Changes to a minibinder against a Campylobacter DUF4406 protein

The target is a DUF4406 domain-containing protein from Campylobacter.

Target sequence: MKKTMRLVYVASPYASISVAKDENQRRFYAKKIAVSACKKVVEAGYEPISPVLAFSDVFDEKTDREKVMKACLELLSNCSYIYFANSVYSKNSAGMKMEKRYARELGITELEFEQKKDEKWNE

Starting binder sequence: GGERKNYVIFVADKNGNELAEVELKNVEADELLAKAKKVARRVVRRKGLSYDEIDVLVAEEDEDGEILAEVMDDSAEILREA

Modelled complex:
Amino acid sequence: MKKTMRLVYVASPYASISVAKDENQRRFYAKKIAVSACKKVVEAGYEPISPVLAFSDVFDEKTDREKVMKACLELLSNCSYIYFANSVYSKNSAGMKMEKRYARELGITELEFEQKKDEKWNE
Amino acid sequence: GGERKNYVIFVADKNGNELAEVELKNVEADELLAKAKKVARRVVRRKGLSYDEIDVLVAEEDEDGEILAEVMDDSAEILREA
């Protein structure tokens, strides 16, 4: 078997984190978002792998963007599932939009976790 | 009483290295500034830093601990009284 049945690609934002004032802060916050999303995947009984955690200290975002994208897509092609982090920065992430398109092309199942608990709507 | 949520306070140096991470469970948003200032003060004292050597980030978490959004801007307001 080439893939594990529980391996989940955890897609999370990096470049779209607009509140970050420099690359060091962006990398820090991107990693924290990624860790928090990976923990949710673990709690659900899956094995997460995050391209942000794998590559953000290895590649220079400014000079290695195409290499990073290629590495991310190769990683995704070896996963059974994809999970998109629930961050507000995910909505405008070009990288995550590409990951979503590629996952669809590859037939990789998107995991979604219901956030609803017993929370009541404010009126 | 306002709505209570989960938050996390991060303190990092200017190179992006983590200095502290403090989880806040079931707190009101108006408590965040005072708590963030307390964490920042503790970090600079313990590590022998000055306030201009750190960044403080406060983020909202969902019920499962996933980070949703930053709820405080840059450190400026947090560190003004420190």
């Amino acid at each position: 078997m080439k893939k594990t049945m529980r391996l989940v690609y955890v897609a999370s934002p990096y470049a779209s984190i607009s509140v970050a004032k420099d690359e060091n802060q962006r990398r820090f916050y991107a990693k924290k978002i990624a860790v928090s999303a990976c923990k949710k995947v673990v709690e659900a009984g899956y094995e997460p792998i995050s391209p942000v955690l794998a590559f953000s200290d290895v590649f220079d975002e400014k000079t290695d963007r195409e290499k990073v994208m290629k590495a991310c897509l190769e990683l995704l092609s070896n996963c059974s599932y994809i999970y998109f982090a629930n961050s507000v920065y995910s909505k405008n992430s070009a990288g995550m939009k590409m990951e979503k398109r590629y996952a669809r092309e590859l037939g990789i199942t998107e995991l979604e976790f219901e956030q609803k608990k017993d929370e009541k709507w404010n009126e | 009483g306002g709505e209570r949520k989960n938050y996390v306070i991060f303190v990092a140096d200017k190179n992006g290295n983590e200095l502290a991470e403090v989880e806040l469970k079931n707190v009101e948003a108006d408590e965040l500034l005072a708590k963030a200032k307390k964490v920042a003060r503790r970090v600079v004292r313990r590590k022998g830093l000055s306030y201009d050597e750190i960044d403080v980030l406060v983020a909202e978490e969902d019920e499962d601990g996933e980070i949703l959004a930053e709820v405080m801007d840059d450190s400026a307001e947090i560190l003004r009284e420190a």

Every structure and outcome here is computed, and none has been measured.

The first design makes K14S and E70F. The binder's loop residue Lys14 lies near target Lys21 and makes a backbone hydrogen bond to Asn24, while Glu70, on its fourth strand, touches target Val19 and Tyr29. After these changes, the binder is predicted to hold on about as tightly as the starting design, which remains the running best. Phe70 rests against target Tyr29 and Ile33, and its backbone hydrogen bond moves from Tyr29 to Tyr89. Ser14 removes a likely repulsion but also its hydrogen bond, so gains and losses may cancel.

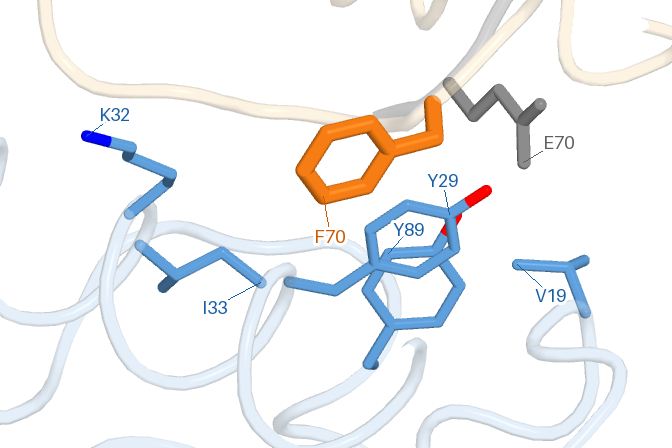
E70F near target Tyr29, Ile33 and Tyr89, with the old side chain gray, the new one orange and target residues blue. Throughout, dashed lines are the polar contacts of just the one model drawn; the description keeps to bonds found in a majority of the models.

Next come I67T and L68Y. Binder Ile67 touches Tyr29, Lys32, Ile33 and Ser36 on a target helix, and binder Leu68 contacts target Asn86 and pairs backbones with Val88. The variant is predicted to associate far less readily than the running best, and it cannot be placed reliably. Threonine may cover the helix too poorly, or tyrosine may crowd the backbone pairing.

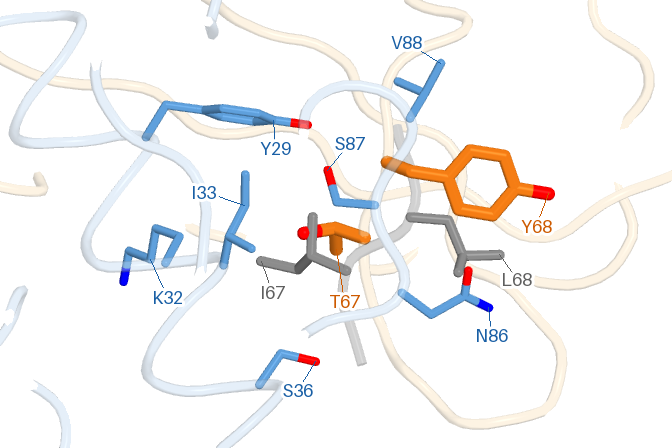
I67T and L68Y with target Tyr29, Ile33, Asn86 and Val88.

N15L and E21T alter a loop asparagine that grazes target Asn24 and a second-strand glutamate salt-bridged to target Lys32. With both present, the binder's hold is expected to loosen greatly. Leu15 gains no contact, Thr21 loses the bridge, and binder Asp55 parts from target Lys21. Lost charge pairing may contribute, as may a leucine left exposed.

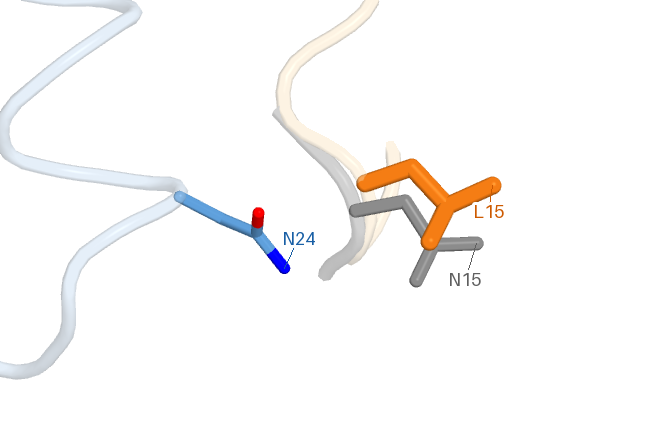
N15L beside target Asn24.

E18R and D55A replace two acids: loop residue Glu18 touches target Phe28 and pairs with Lys32, while third-strand Asp55 pairs with target Lys21. When they are modeled, the complex is strongly destabilized. No dependable arrangement emerges, plausibly because both lysines lose an acidic partner and arginine brings a like charge toward one.

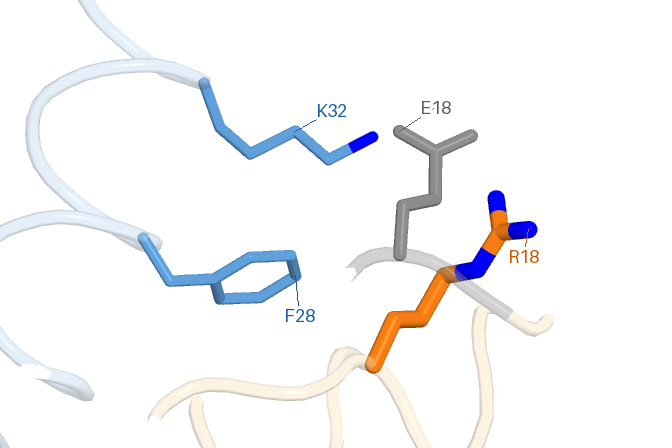
E18R with target Phe28 and Lys32.

L57S and E70D change a third-strand leucine lying against target Gln25 and Phe28, and the glutamate beside target Val19 and Tyr29. Their predicted effect on binding, judged against the running best, is a large reduction. The new contacts are uncertain, but both side chains are shorter and probably cover less of the target's aromatic rings.

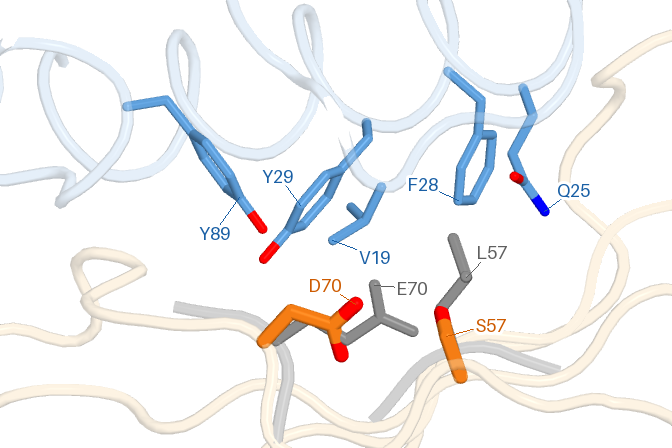
L57S and E70D laid onto the earlier pose, near target Val19, Phe28 and Tyr29.

E18D shortens the acid at target Phe28 and Lys32, and A69I enlarges a fourth-strand alanine touching target Val88. After these changes, the modeled binder holds on more loosely than the running best. Both residues keep their partners, but binder Asp55 loses its bridge to target Lys21, and binder Leu57 trades target Gln25 for Tyr29. The altered sizes may nudge the binder out of its fit.

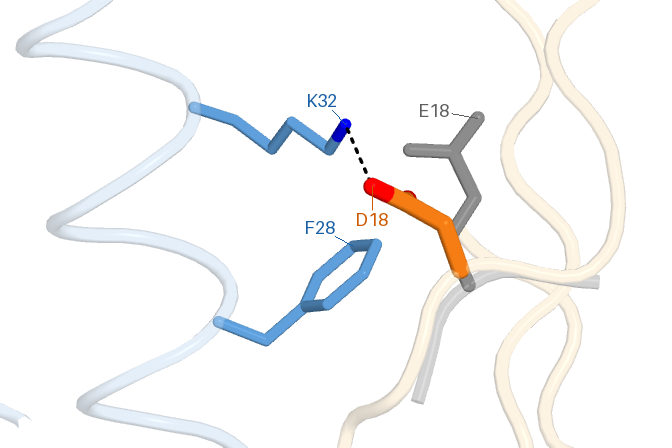
E18D with target Phe28 and Lys32.

F10Y and D55N act on a first-strand ring resting against target Phe28 and Lys32, and on the acid paired with target Lys21. This variant is predicted to associate much less readily. Tyr10 keeps the ring's contacts, Asn55 only brushes target Gln25, and binder Glu21 separates from target Lys32. The lost salt bridges, the added hydroxyl or both could be responsible.

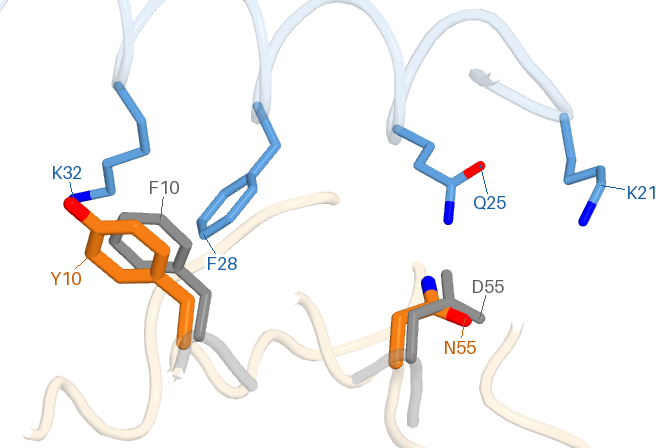
F10Y and D55N with target Lys21, Gln25, Phe28 and Lys32.

E21N and E70L replace the glutamate paired with target Lys32 and the one touching target Val19 and Tyr29. With both present, the hold is expected to stay about the same, and neither is carried forward. Asn21 has no lasting contact, while Leu70 keeps both neighbors and makes a backbone hydrogen bond to target Tyr89. Either the Glu21 bridge is dispensable or leucine compensates for it.

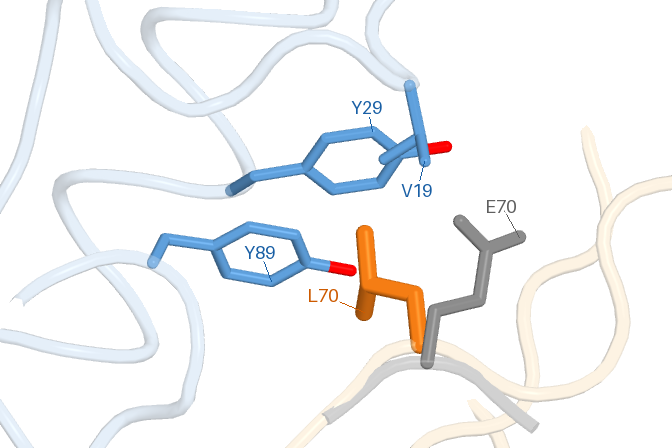
E70L among target Val19, Tyr29 and Tyr89.

E21D and D62E alter the lengths of acids paired with target Lys32 and Lys40, respectively. When they are modeled, the complex is destabilized. Both bridges survive, and Glu62 adds a hydrogen bond to target Asn86. However, binder Asp55 and Glu66 lose contact with target Lys21 and Ala85, respectively, suggesting that reach matters as well as charge.

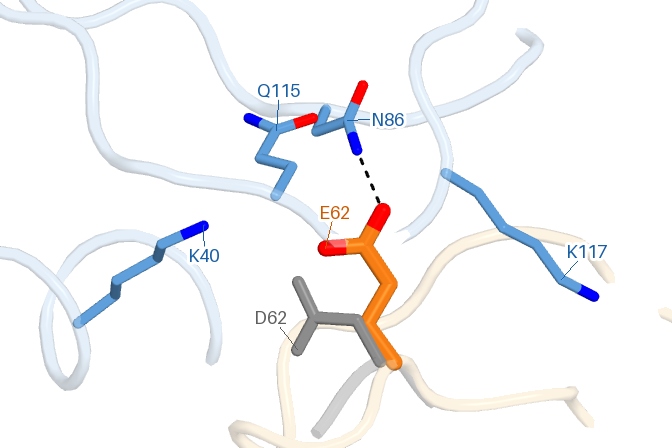
D62E near target Lys40 and Asn86.

F10Y returns at the ring touching target Phe28 and Lys32, now with S50D at a loop position lacking regular target contact. The computed effect on binding is a large reduction. The contacts are unchanged and do not explain it. Suspicion falls on the hydroxyl shared by both Tyr10 designs, though neither isolates it.

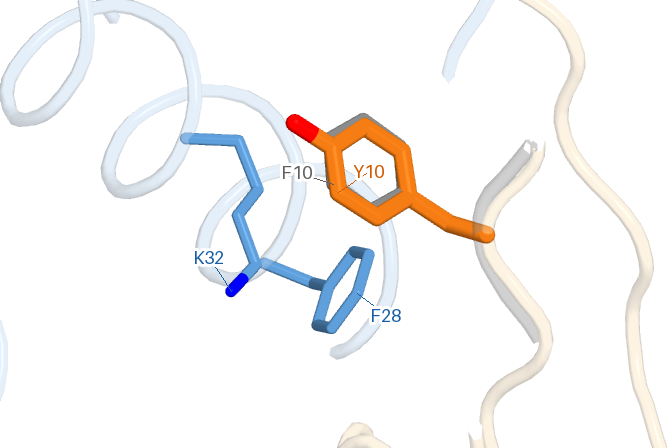
F10Y with target Phe28 and Lys32.

D62T and I67D change one binder loop, where Asp62 pairs with target Lys40 and Ile67 lies along the target helix. After these changes, the binder is predicted to hold on far more loosely, with no well-defined position. Threonine cannot form the salt bridge, and aspartate probably pays a price for shedding water where a nonpolar side chain fitted.

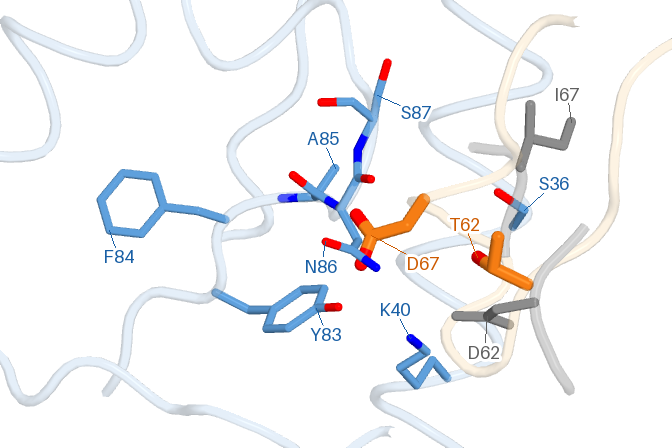
D62T and I67D laid onto the earlier pose, near target Ser36, Lys40 and Asn86.

G65Q and L68Y replace a loop glycine that skims target Ser36 and the leucine at target Asn86 and Val88. The variant is predicted to associate far less readily, and its placement is unresolved. Both Tyr68 designs behave this way, which fits crowding, although the loop may also need glycine's flexibility.

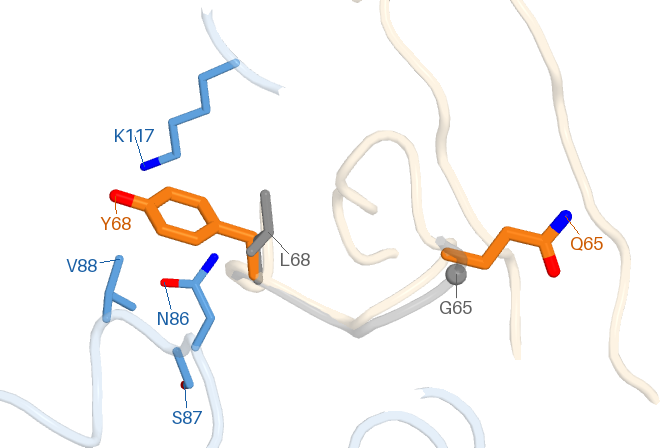
G65Q and L68Y with target Asn86, Ser87 and Val88.

E18Y and E66Y put rings in place of acids. Binder Glu18 meets target Phe28 and Lys32. Binder Glu66 nestles among target Ser36, Ala37 and Ala85, pairs with Lys40, and hydrogen-bonds to Tyr83 and the Asn86 backbone. With both tyrosines present, the hold is expected to loosen sharply. No trustworthy structure results, and a bulky neutral ring seems unlikely to reproduce that polar network.

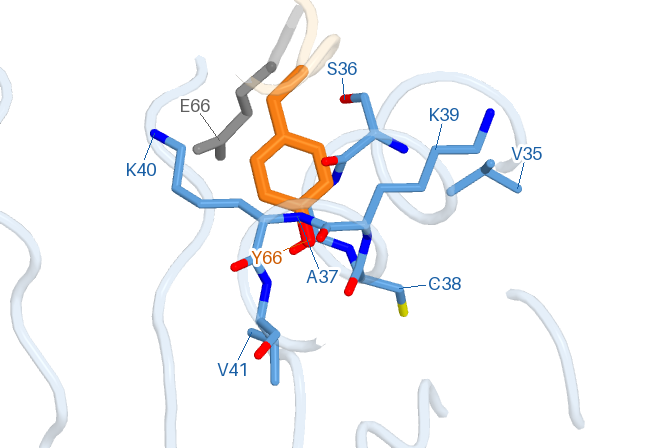
E66Y laid onto the earlier pose, near target Ser36, Ala37 and Lys40.

F10D and N15Y change the ring against target Phe28 and Lys32, and the asparagine grazing target Asn24. When they are modeled, the complex is destabilized. Asp10 keeps both neighbors and adds a salt bridge to target Lys32, and Tyr15 makes a backbone hydrogen bond to target Arg27. These gains may not repay the loss of aromatic surface and of binder Glu70's backbone bond to target Tyr29.

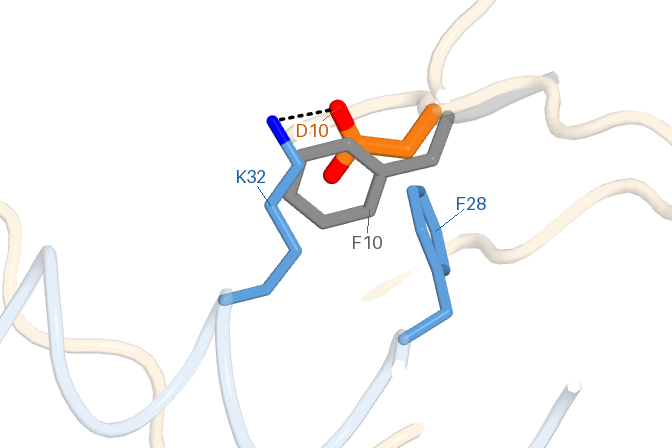
F10D with target Phe28 and Lys32.

N15K and E70F revisit the asparagine near target Asn24 and the glutamate against target Val19 and Tyr29. Their predicted effect on binding is an improvement, and this design becomes the running best. Lys15 still makes only glancing contact. Phe70 again meets target Tyr29 and Ile33, with a backbone hydrogen bond to Tyr89. A ring plausibly suits this nonpolar patch, but E70F with K14S is neutral, so the accompanying change appears to matter.

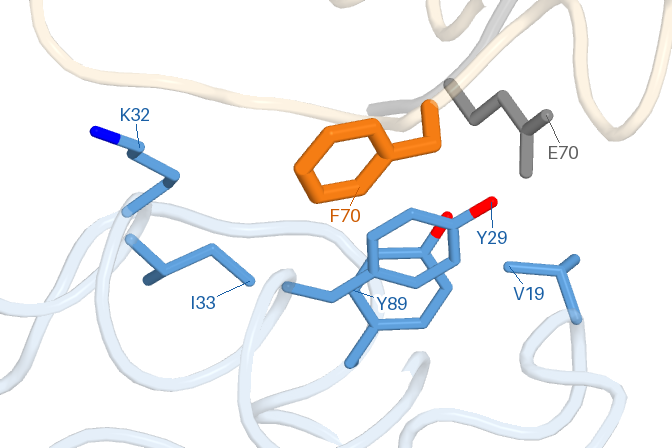
E70F among target Val19, Tyr29, Ile33 and Tyr89.

On this new background, A12Y enlarges a first-strand alanine touching target Phe28, and E66V replaces the glutamate bonded to target Lys40, Tyr83 and Asn86. After these changes, the binder is predicted to hold on far more loosely, and where it sits is unclear. Valine cannot make the glutamate's polar bonds, and tyrosine may not fit the alanine's space.

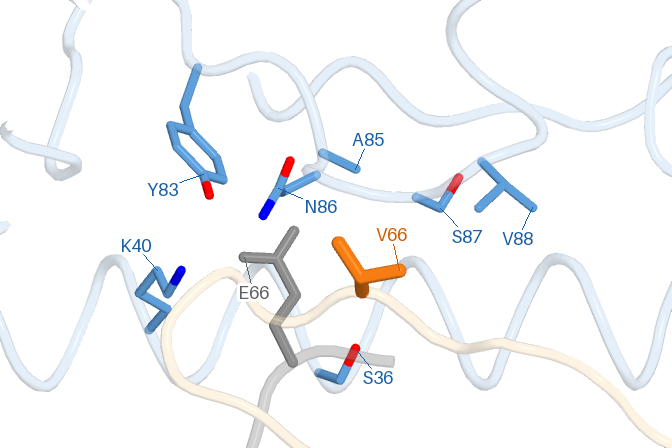
E66V laid onto the earlier pose, near target Lys40, Tyr83 and Asn86.

V39A trims a binder helix residue with no persistent target contact, and D73N neutralizes a loop aspartate that only brushes target Val19 and Tyr29. The variant is predicted to associate more readily and becomes the running best. Asn73 hydrogen-bonds to target Tyr29 and the Val19 backbone, and binder Phe70 now leans on target Tyr89, although binder Glu21 loses its salt bridge. An amide can donate hydrogen bonds where a carboxylate cannot, which may explain the gain, but V39A could also contribute.

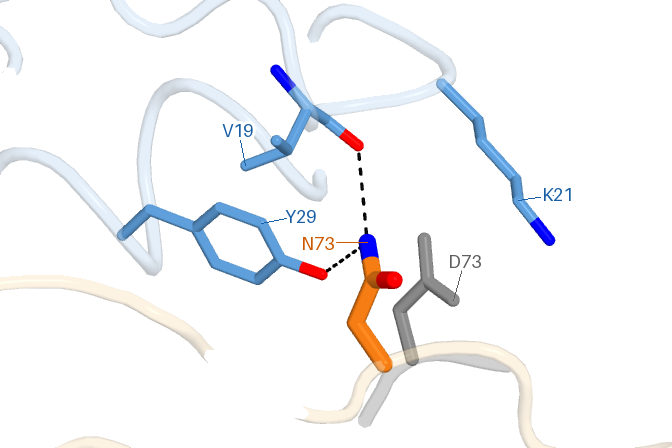
D73N with target Val19, Lys21 and Tyr29.

L68K and A69L change fourth-strand neighbors, the leucine touching target Asn86 and pairing backbones with Val88, and the alanine resting on that valine. With both present, the hold is expected to loosen greatly. The binder shifts: Lys68 loses the backbone pairing, Leu69 reaches target Val19, Tyr29 and Tyr89, and binder Glu61 replaces Asp62 and Asp64 at target Lys40. Leu69 appears to take over Phe70's site, pulling the strand out of register.

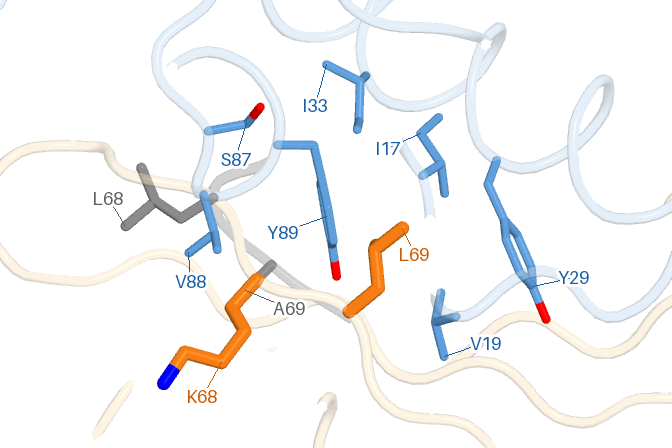
L68K and A69L with target Val19, Tyr29, Val88 and Tyr89.

The best design overall carries N15K, V39A, E70F and D73N. It is predicted to bind far better than the start, with a confidently modeled interface.

Final binder sequence: GGERKNYVIFVADKKGNELAEVELKNVEADELLAKAKKAARRVVRRKGLSYDEIDVLVAEEDEDGEILAFVMNDSAEILREA

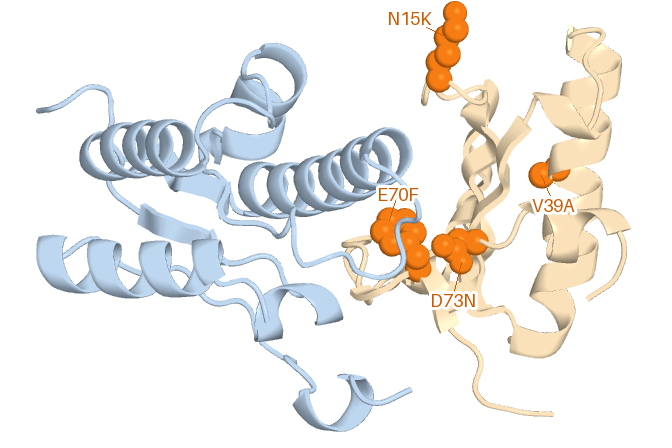
The final complex, with the target pale blue, the binder pale orange and side chains that differ from the start as orange spheres.

The predictions favor nonpolar cover along the target helix: binder Phe10 and Ala12 at target Phe28, binder Leu57 and Phe70 at target Tyr29, and binder Ile67 at target Ile33. Around that cover, they favor acids facing lysines, with Glu18 at target Lys32 and Asp62, Asp64 and Glu66 at target Lys40. They also favor Leu68 and a small Ala69 along target Val88, and an amide at position 73 within reach of target Val19 and Tyr29. The starting salt bridges from binder Glu21 and Asp55 are absent from the final interface, so they appear less essential.

Because the changes come in pairs, warnings about single positions are inferences. The predictions argue against small polar residues at binder positions 57 and 67, tyrosine at 10, 12 or 68, extra bulk at 69, and removal of the acids at 18 and 66.